The target is a cytochrome c oxidase subunit from Theria, possibly a single domain of it.

Target sequence: LLESAMSNYSTPPFDPRFPNQNQTRNCYQNFLDFHRCTKIMKRRGKDSSPCDYYRKVYHSLCPLSWVQRWTDQIREGTFPGKI

Starting minibinder sequence: SLEARFRRDLLAFLQSPDMQALAKRNGPAAQALVNEFIRALERKGSVSFNEAFRIFLSLFARQMDETDSERGKNGLYDIFGVVMNAMDAIAAAQ

This is the structural model for those sequences.
């Protein structure tokens, strides 16, 4: 159903349980970029509102469960991604 | 226990013919990611969803660092999405 008919379709919403590599890459990269951006802005004493671009992108692409897990790991200091 | 069942079911998924074929189709980095995750889970008697999630992300990050080609990185991201979704589904079934 989704596997063969939708595999190359990148514009409309698709089942987040089976994201393609481009959606998954953009999800994770923007999640990392958001947290990197806010870390840099905080260190420089600057407003982090420009980082919201990355937040909006990853919120639109990432399954909510992934975001919740990753955010919990960042809060706990156990997130293994480079931020 | 719930954690032992989660580990058992996750290992069965990762070792399934369909998952092994998918990993093989996505190249040696993807294969290494799946196989290293299997080995990490085998060293445990049980694992929570959060712990498995952390282990997988750590292995994924390492494979991404070691992979220079765009094709290899694409294969890693295909595995990433499938395994993340599988862990969600298996945890929900417990």
């Amino acid at each position: 159903l989704l596997e063969s008919a939708m595999s190359n379709y990148s514009t409309p919403p698709f089942d987040p349980r089976f994201p393609n590599q481009n959606q998954t890459r953009n999800c994770y990269q923007n999640f990392l970029d958001f947290h990197r951006c806010t870390k840099i802005m905080k260190r420089r004493g600057k407003d982090s509102s420009p980082c919201d671009y990355y937040r909006k992108v990853y919120h639109s692409l990432c399954p909510l469960s992934w975001v919740q897990r990753w955010t919990d790991q960042i809060r706990e200091g156990t997130f293994p991604g480079k931020i | 226990s719930l954690e032992a069942r989660f580990r058992r079911d996750l290992l069965a998924f990762l070792q399934s013919p369909d998952m092994q074929a998918l990993a093989k189709r996505n190249g040696p980095a993807a294969q290494a990611l799946v196989n290293e995750f299997i080995r990490a889970l085998e060293r445990k008697g049980s694992v929570s969803f959060n712990e498995a999630f952390r282990i997988f992300l750590s292995l994924f990050a390492r494979q991404m660092d070691e992979t220079d080609s765009e094709r290899g990185k694409n294969g890693l991201y295909d595995i990433f999405g499938v395994v993340m979704n599988a862990m969600d589904a298996i945890a929900a079934a417990q």

All structures and effects on binding described here come from computer prediction, not from laboratory measurement.

What's the verdict on F53T, in helix 4 of the binder?

Prediction: Favourable, with binding expected to improve. The binder's Phe53 lies against target Arg69, Trp70 and Gln73. Threonine keeps only Arg69, while the binder's Asn50 gains a backbone hydrogen bond with target Gln73. A smaller side chain may let the helix settle more comfortably. This variant becomes the template, the best design so far, on which further edits are made.

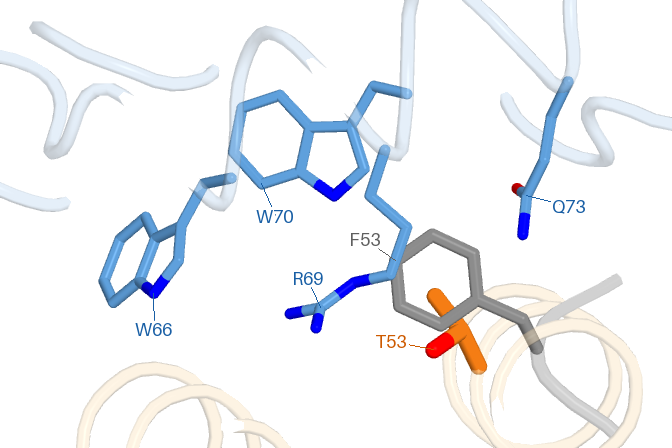
F53T beside target Trp66, Arg69, Trp70 and Gln73, with the old side chain gray, the new one orange and the target's residues blue. These views use one predicted model apiece and draw its polar contacts as dashes; some don't hold up in repeat predictions, and the text doesn't count them.

Does F60L, also in helix 4, compromise recognition of the target?

Prediction: Yes, modelled recognition is severely compromised. The binder's Phe60 rests against target Tyr28, and with leucine there the binder cannot be placed reliably. Leucine is still hydrophobic, so what is missing is probably the broad, flat contact of one ring with another. Phe60 stays.

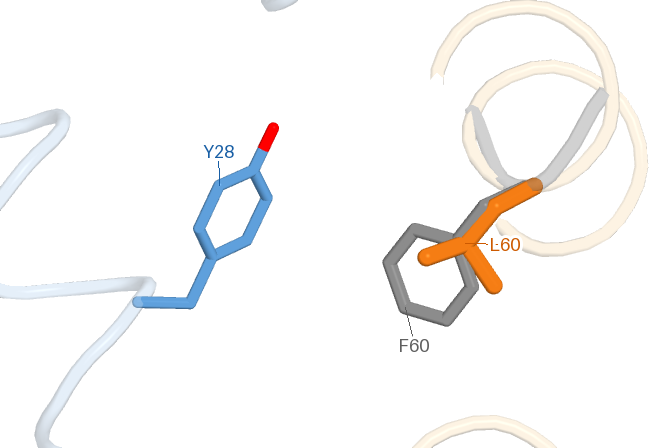
F60L near target Tyr28, with the variant laid onto the earlier design's pose.

Which tag fits F80A, in helix 5: better, worse or tie?

Prediction: Worse. The binder's Phe80 nestles among target Thr24, Tyr28, Trp66 and Trp70, whereas alanine makes no lasting contact. The binder shifts, and its Arg54 leaves target Pro80 for Gln73 and a salt bridge with Glu76. The new contacts apparently cannot make up for leaving a largely aromatic patch uncovered, and the template keeps Phe80.

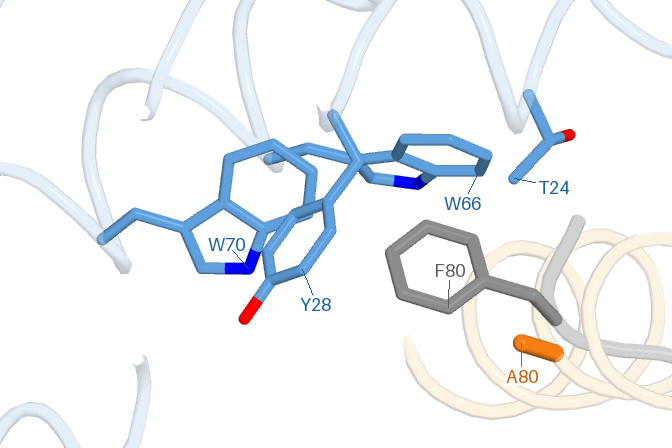
F80A with target Thr24, Tyr28, Trp66 and Trp70.

With D18Q and L22V together in helix 2, is binding tighter, looser or the same?

Prediction: About the same, as computed. Neither Asp18 nor Leu22 of the binder touches the target consistently. In the variant, Val22 leans on target Met6, Gln18 grazes it, and the binder's Asp88 gains a hydrogen bond to target Trp66. These additions bring no clear benefit, and neither edit is kept.

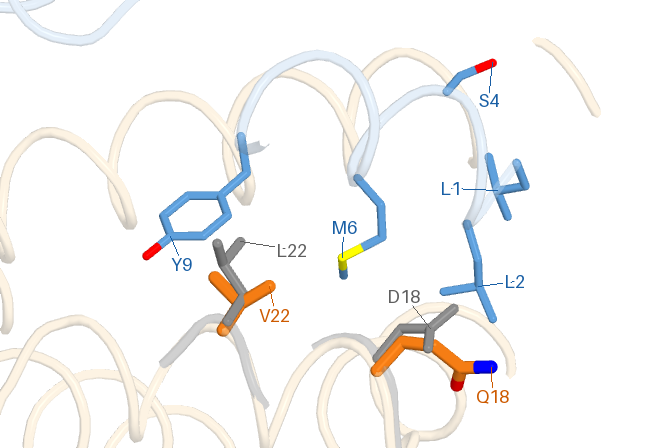
D18Q and L22V near target Leu1, Leu2, Ser4, Met6 and Tyr9.

Is it true, as my colleague thinks, that the L22R variant is predicted to bind more poorly than the template?

Prediction: No, it is expected to bind more strongly. Arg22 in the binder's helix 2 only brushes target Met6, where leucine has no stable contact, so the contacts do not explain the gain. A charged side chain may simply suit this peripheral position. L22R joins the template.

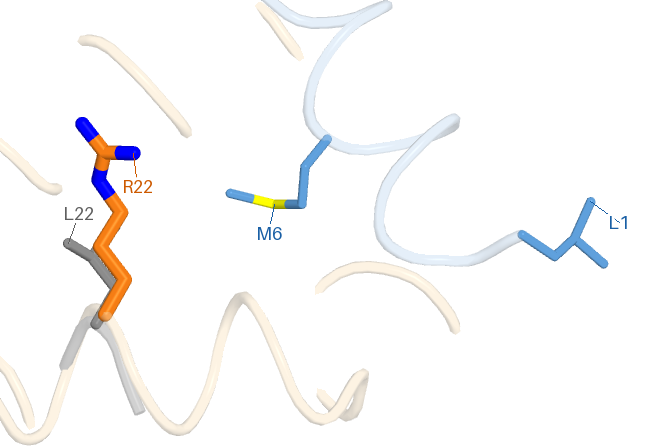
L22R with target Leu1 and Met6.

Could you give me your verdict on Y77A in helix 5: a help, a hindrance or neither?

Prediction: A major hindrance to modelled binding. The binder's Tyr77 spreads across target Thr24, Arg25 and Tyr28. Cutting it back to a methyl group leaves no dependable arrangement of the complex, which suggests that the large ring is an anchor. The edit is dropped.

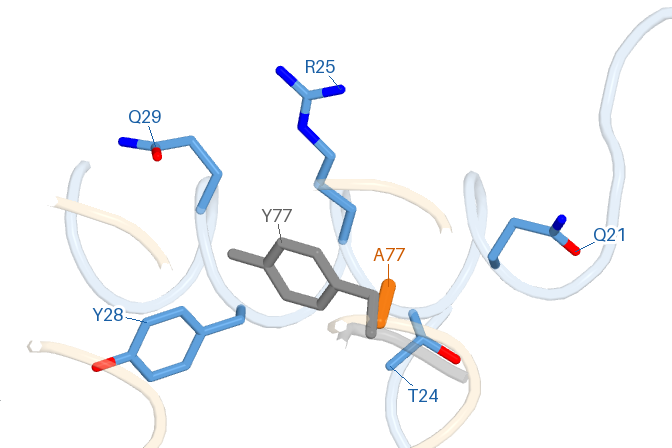
Y77A facing target Gln21, Thr24, Arg25, Tyr28 and Gln29.

What's the verdict on F80Y?

Prediction: Unfavourable, with far weaker binding expected. Tyrosine adds just a hydroxyl to the ring that sits among target Thr24, Tyr28, Trp66 and Trp70, yet the binder's placement becomes uncertain. The site may lack room for that group, or may bury it without a hydrogen-bonding partner. The binder retains Phe80.

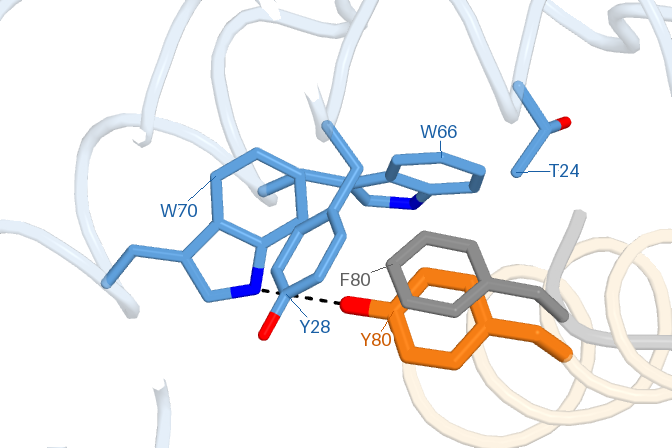
F80Y among target Thr24, Tyr28, Trp66 and Trp70.

Does A61E, in helix 4, compromise recognition of the target?

Prediction: No, computed recognition improves. The binder's Ala61 has no regular partner, but glutamate extends to target Tyr28 and Gly81 and forms a hydrogen bond with the tyrosine. Its length and its carboxylate, a good acceptor for a tyrosine hydroxyl, plausibly account for the gain. Meanwhile, the hydrogen bond to target Gln73 passes from the binder's Asn50 to its Thr53. A61E is carried forward.

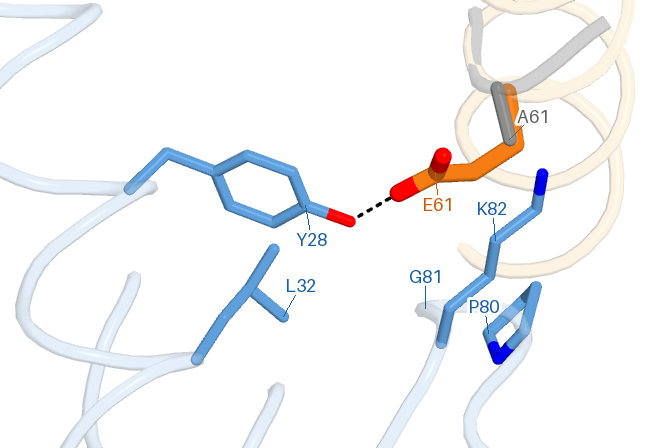
A61E with target Tyr28, Leu32, Pro80, Gly81 and Lys82.

How would you tag N74H, in helix 5: better, worse or tie?

Prediction: Roughly a tie. The binder's Asn74 hydrogen-bonds to target Arg25, while histidine rests on target Gln21 instead. The bond from the binder's Thr53 to target Gln73 also goes. The new contact may offset the losses, or those bonds may contribute little. The template is unchanged.

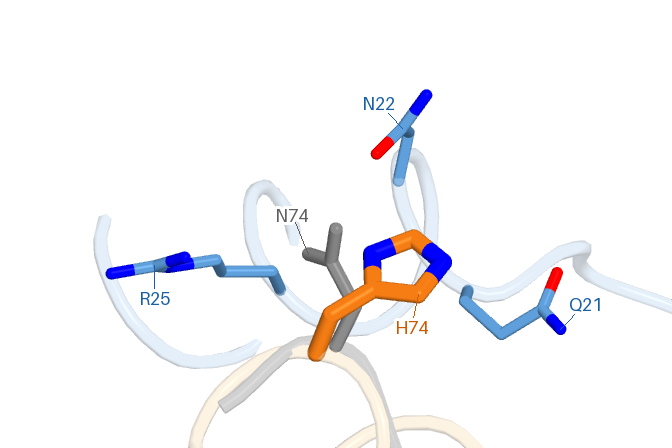
N74H beside target Gln21, Asn22 and Arg25.

Do F49L in helix 4 and V82M in helix 5 together give tighter, looser or the same binding?

Prediction: Tighter, as modelled. The binder's Leu49 lies against target Arg69 as phenylalanine does, and its Met82 gives up valine's contact with target Tyr9. Nearby, the binder's Thr53 moves its hydrogen bond from target Gln73 to Arg69, and its Asn50 regains the backbone bond with Gln73. This polar rearrangement may help, but neither edit is tried alone, so neither can take the credit. Both enter the template.

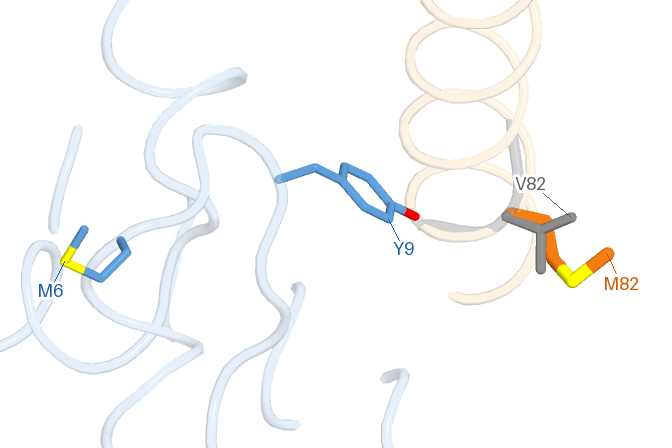
V82M near target Met6 and Tyr9.

My colleague expects Q63R, in helix 4, to weaken binding relative to the template. Do you agree?

Prediction: No, computed binding is comparable. Neither glutamine nor arginine at binder position 63 holds a contact with the target, so the added charge presumably has little to act on. Gln63 remains.

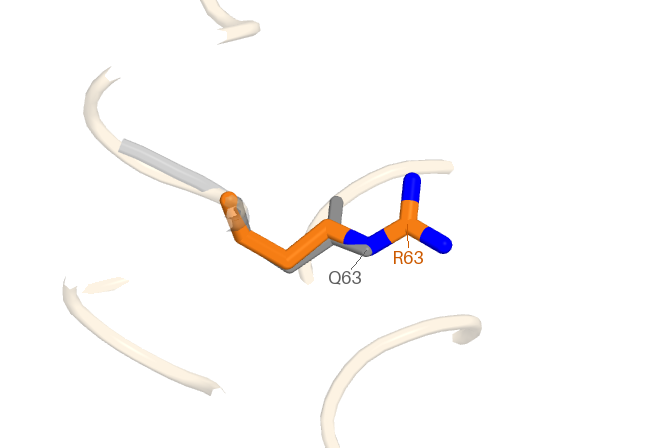
Q63R with the old binder laid onto the new pose and no target residue close enough to draw.

Would you call N85Y, in helix 5, a help, a hindrance or neither?

Prediction: Neither, really. The binder's Asn85 touches target Tyr9 and hydrogen-bonds to it. Tyrosine trades this for contacts with target Phe14, Pro19, Pro63 and Trp66. The wider nonpolar contact seems worth about as much as the interaction it replaces, and the edit is not adopted.

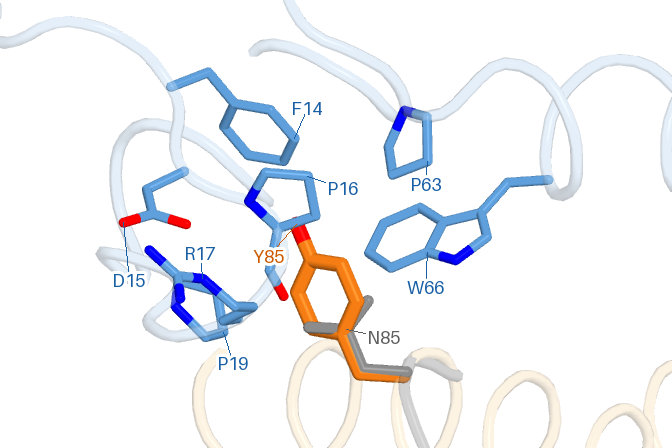
N85Y with target residues including Phe14, Pro19, Pro63 and Trp66.

What's the verdict on Y77T?

Prediction: Strongly unfavourable, with much weaker computed binding. Threonine still touches target Thr24 and Arg25 and adds Gln21, but it loses Tyr28. The binder's Lys73 and Asn74 also pick up contacts, with target Arg25 and Gln21 respectively. These apparently cannot replace a ring that reaches the target's Tyr28, and the binder keeps Tyr77.

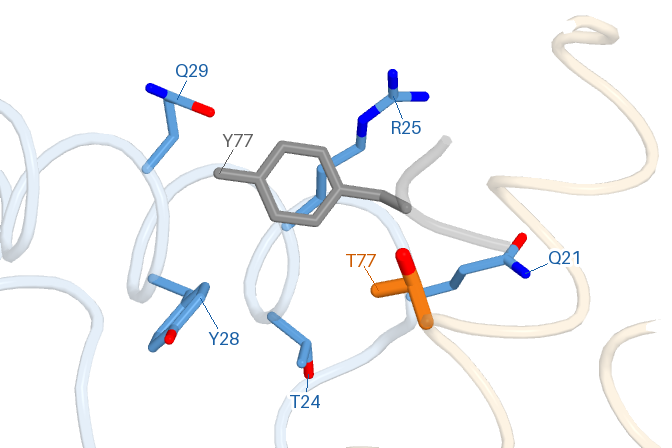
Y77T opposite target Gln21, Thr24, Arg25, Tyr28 and Gln29.

Does F80M compromise recognition of the target?

Prediction: No, modelled recognition is essentially unaffected. Methionine holds on to target Thr24 and Tyr28, though not Trp66 or Trp70. Taken with the alanine and tyrosine variants, this suggests that binder position 80 needs nonpolar bulk more than a ring as such. With nothing gained, Phe80 stays.

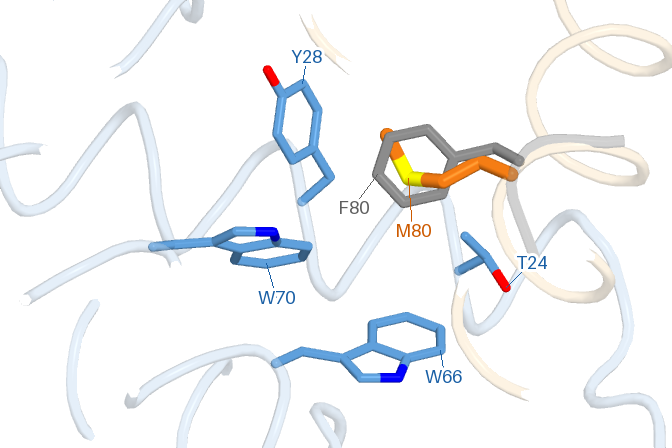
F80M with target Thr24, Tyr28, Trp66 and Trp70.

Better, worse or tie: which describes L57Y, in helix 4?

Prediction: Worse, by a wide margin. The binder's Leu57 fits against target Tyr28, Phe79 and Pro80. Tyrosine keeps the last two and hydrogen-bonds to target Trp70, but loses Tyr28. Among other changes, the binder's Thr53 and Asp88 lose their hydrogen bonds to target Arg69 and Trp66, respectively. The larger side chain probably disturbs the surrounding fit by more than its new bond repays. Leu57 is retained.

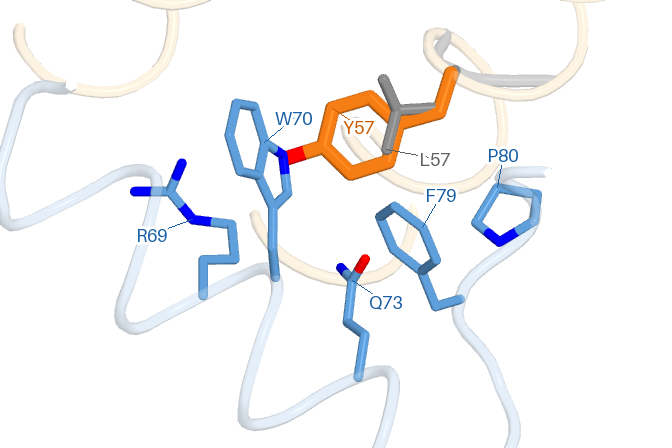
L57Y near target Arg69, Trp70, Gln73, Phe79 and Pro80, with the old binder laid onto the new pose.

Does D88E, in helix 5, make binding tighter, looser or the same?

Prediction: Expected binding is about the same. The binder's Asp88 forms a salt bridge with target Arg69 and hydrogen bonds with Ser65 and Trp66. The longer glutamate keeps only the salt bridge, and several neighbouring contacts rearrange. The negative charge may matter more than the exact hydrogen bonds. The template keeps Asp88.

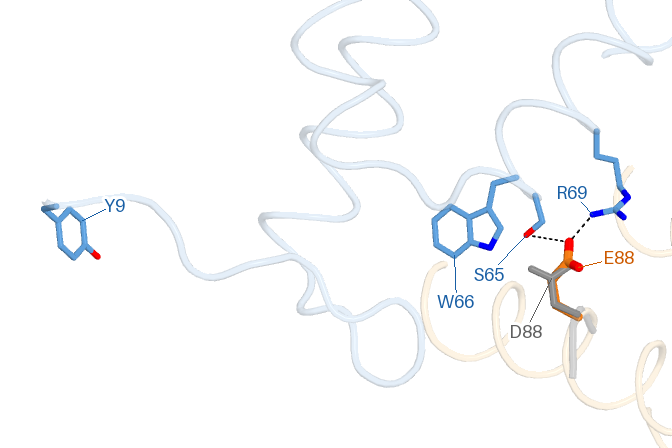
D88E beside target Tyr9, Ser65, Trp66 and Arg69.

My colleague suspects that the T53W variant binds more poorly than the template. What is your opinion?

Prediction: Weaker binding is indeed expected. The binder's Thr53 hydrogen-bonds to target Arg69, whereas tryptophan lies across target Trp66, Arg69 and Trp70. The binder's Phe80 and Asp88 both lose their hold on Trp66. Since phenylalanine also trails threonine here, a bulky ring seems to crowd this part of the interface. Thr53 stays.

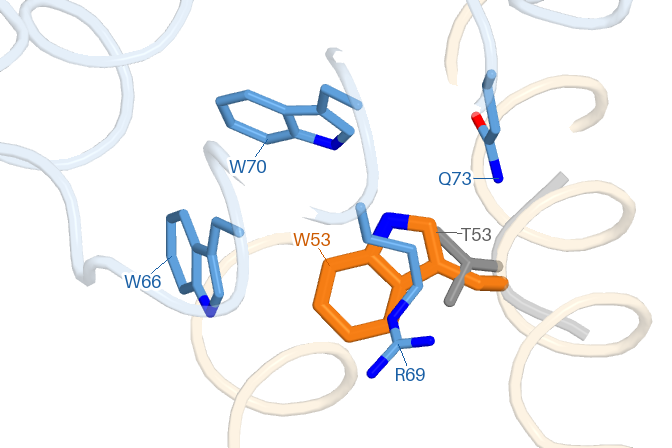
T53W with target Trp66, Arg69, Trp70 and Gln73.

Could you judge Y77E and N85V together: a help, a hindrance or neither?

Prediction: A serious hindrance to computed binding. The binder's Glu77 forms a salt bridge with target Arg25 but loses Thr24 and Tyr28. Its Val85 still touches target Tyr9, without asparagine's hydrogen bond, and the binder moves on the target. The two effects cannot be separated, although the other variants at position 77 make the missing ring the likelier cause. Neither edit is kept.

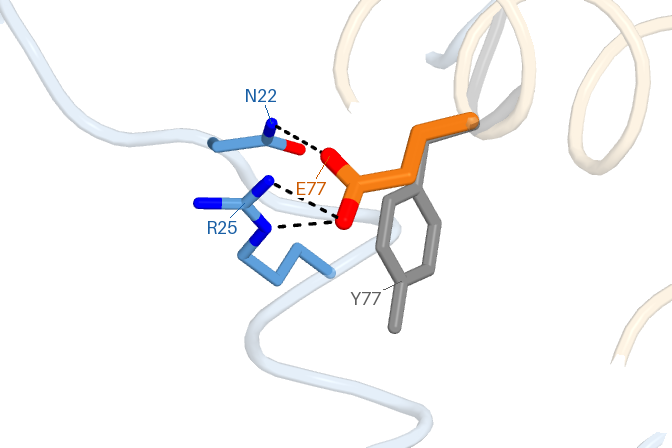
Y77E near target Asn22 and Arg25, with the old binder laid onto the new pose.

Which design comes out best overall?

Prediction: The template carrying L22R, F49L, T53 from the F53T edit, A61E and V82M. It ranks far above the starting design, and its interface is modelled with confidence.

Final sequence: SLEARFRRDLLAFLQSPDMQARAKRNGPAAQALVNEFIRALERKGSVSLNEATRIFLSLFERQMDETDSERGKNGLYDIFGMVMNAMDAIAAAQ

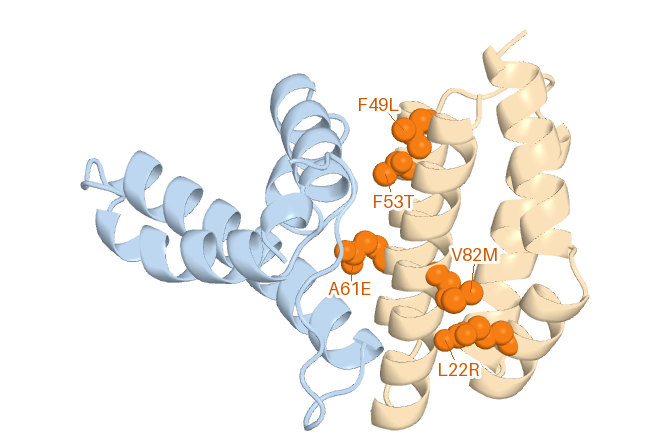
The whole final complex, with the target pale blue, the binder pale orange and the side chains that differ from the start shown as orange spheres.

What does this target want from a binder?

The predictions favour a hydrophobic face on helices 4 and 5 that surrounds target Tyr28 and extends to Trp66, Trp70, Phe79 and Pro80. On the binder, that means aromatic rings at Phe60 and Tyr77, leucine rather than tyrosine at 57, and a large nonpolar side chain at 80, either phenylalanine or methionine. The binder's Met84 also covers the two tryptophans, though no variant tests it.

Around this core, they favour a small polar threonine at binder position 53 and a glutamate at 61 that can hydrogen-bond to target Tyr28. The binder's acidic Asp65, Glu70 and Asp88 pair with target Lys82, Arg25 and Arg69, respectively. Arginine at binder position 22 and the combination of Leu49 and Met82 are also preferred, for less clear reasons, while positions 63, 74, 85 and 88 tolerate the single edits tried.

The predictions argue against removing the rings at binder positions 60 and 77, reducing 80 to alanine or giving it a hydroxyl, and placing bulky aromatics at 53 or 57. An added hydrogen bond or salt bridge is unlikely to pay if it costs the close fit around the target's Tyr28.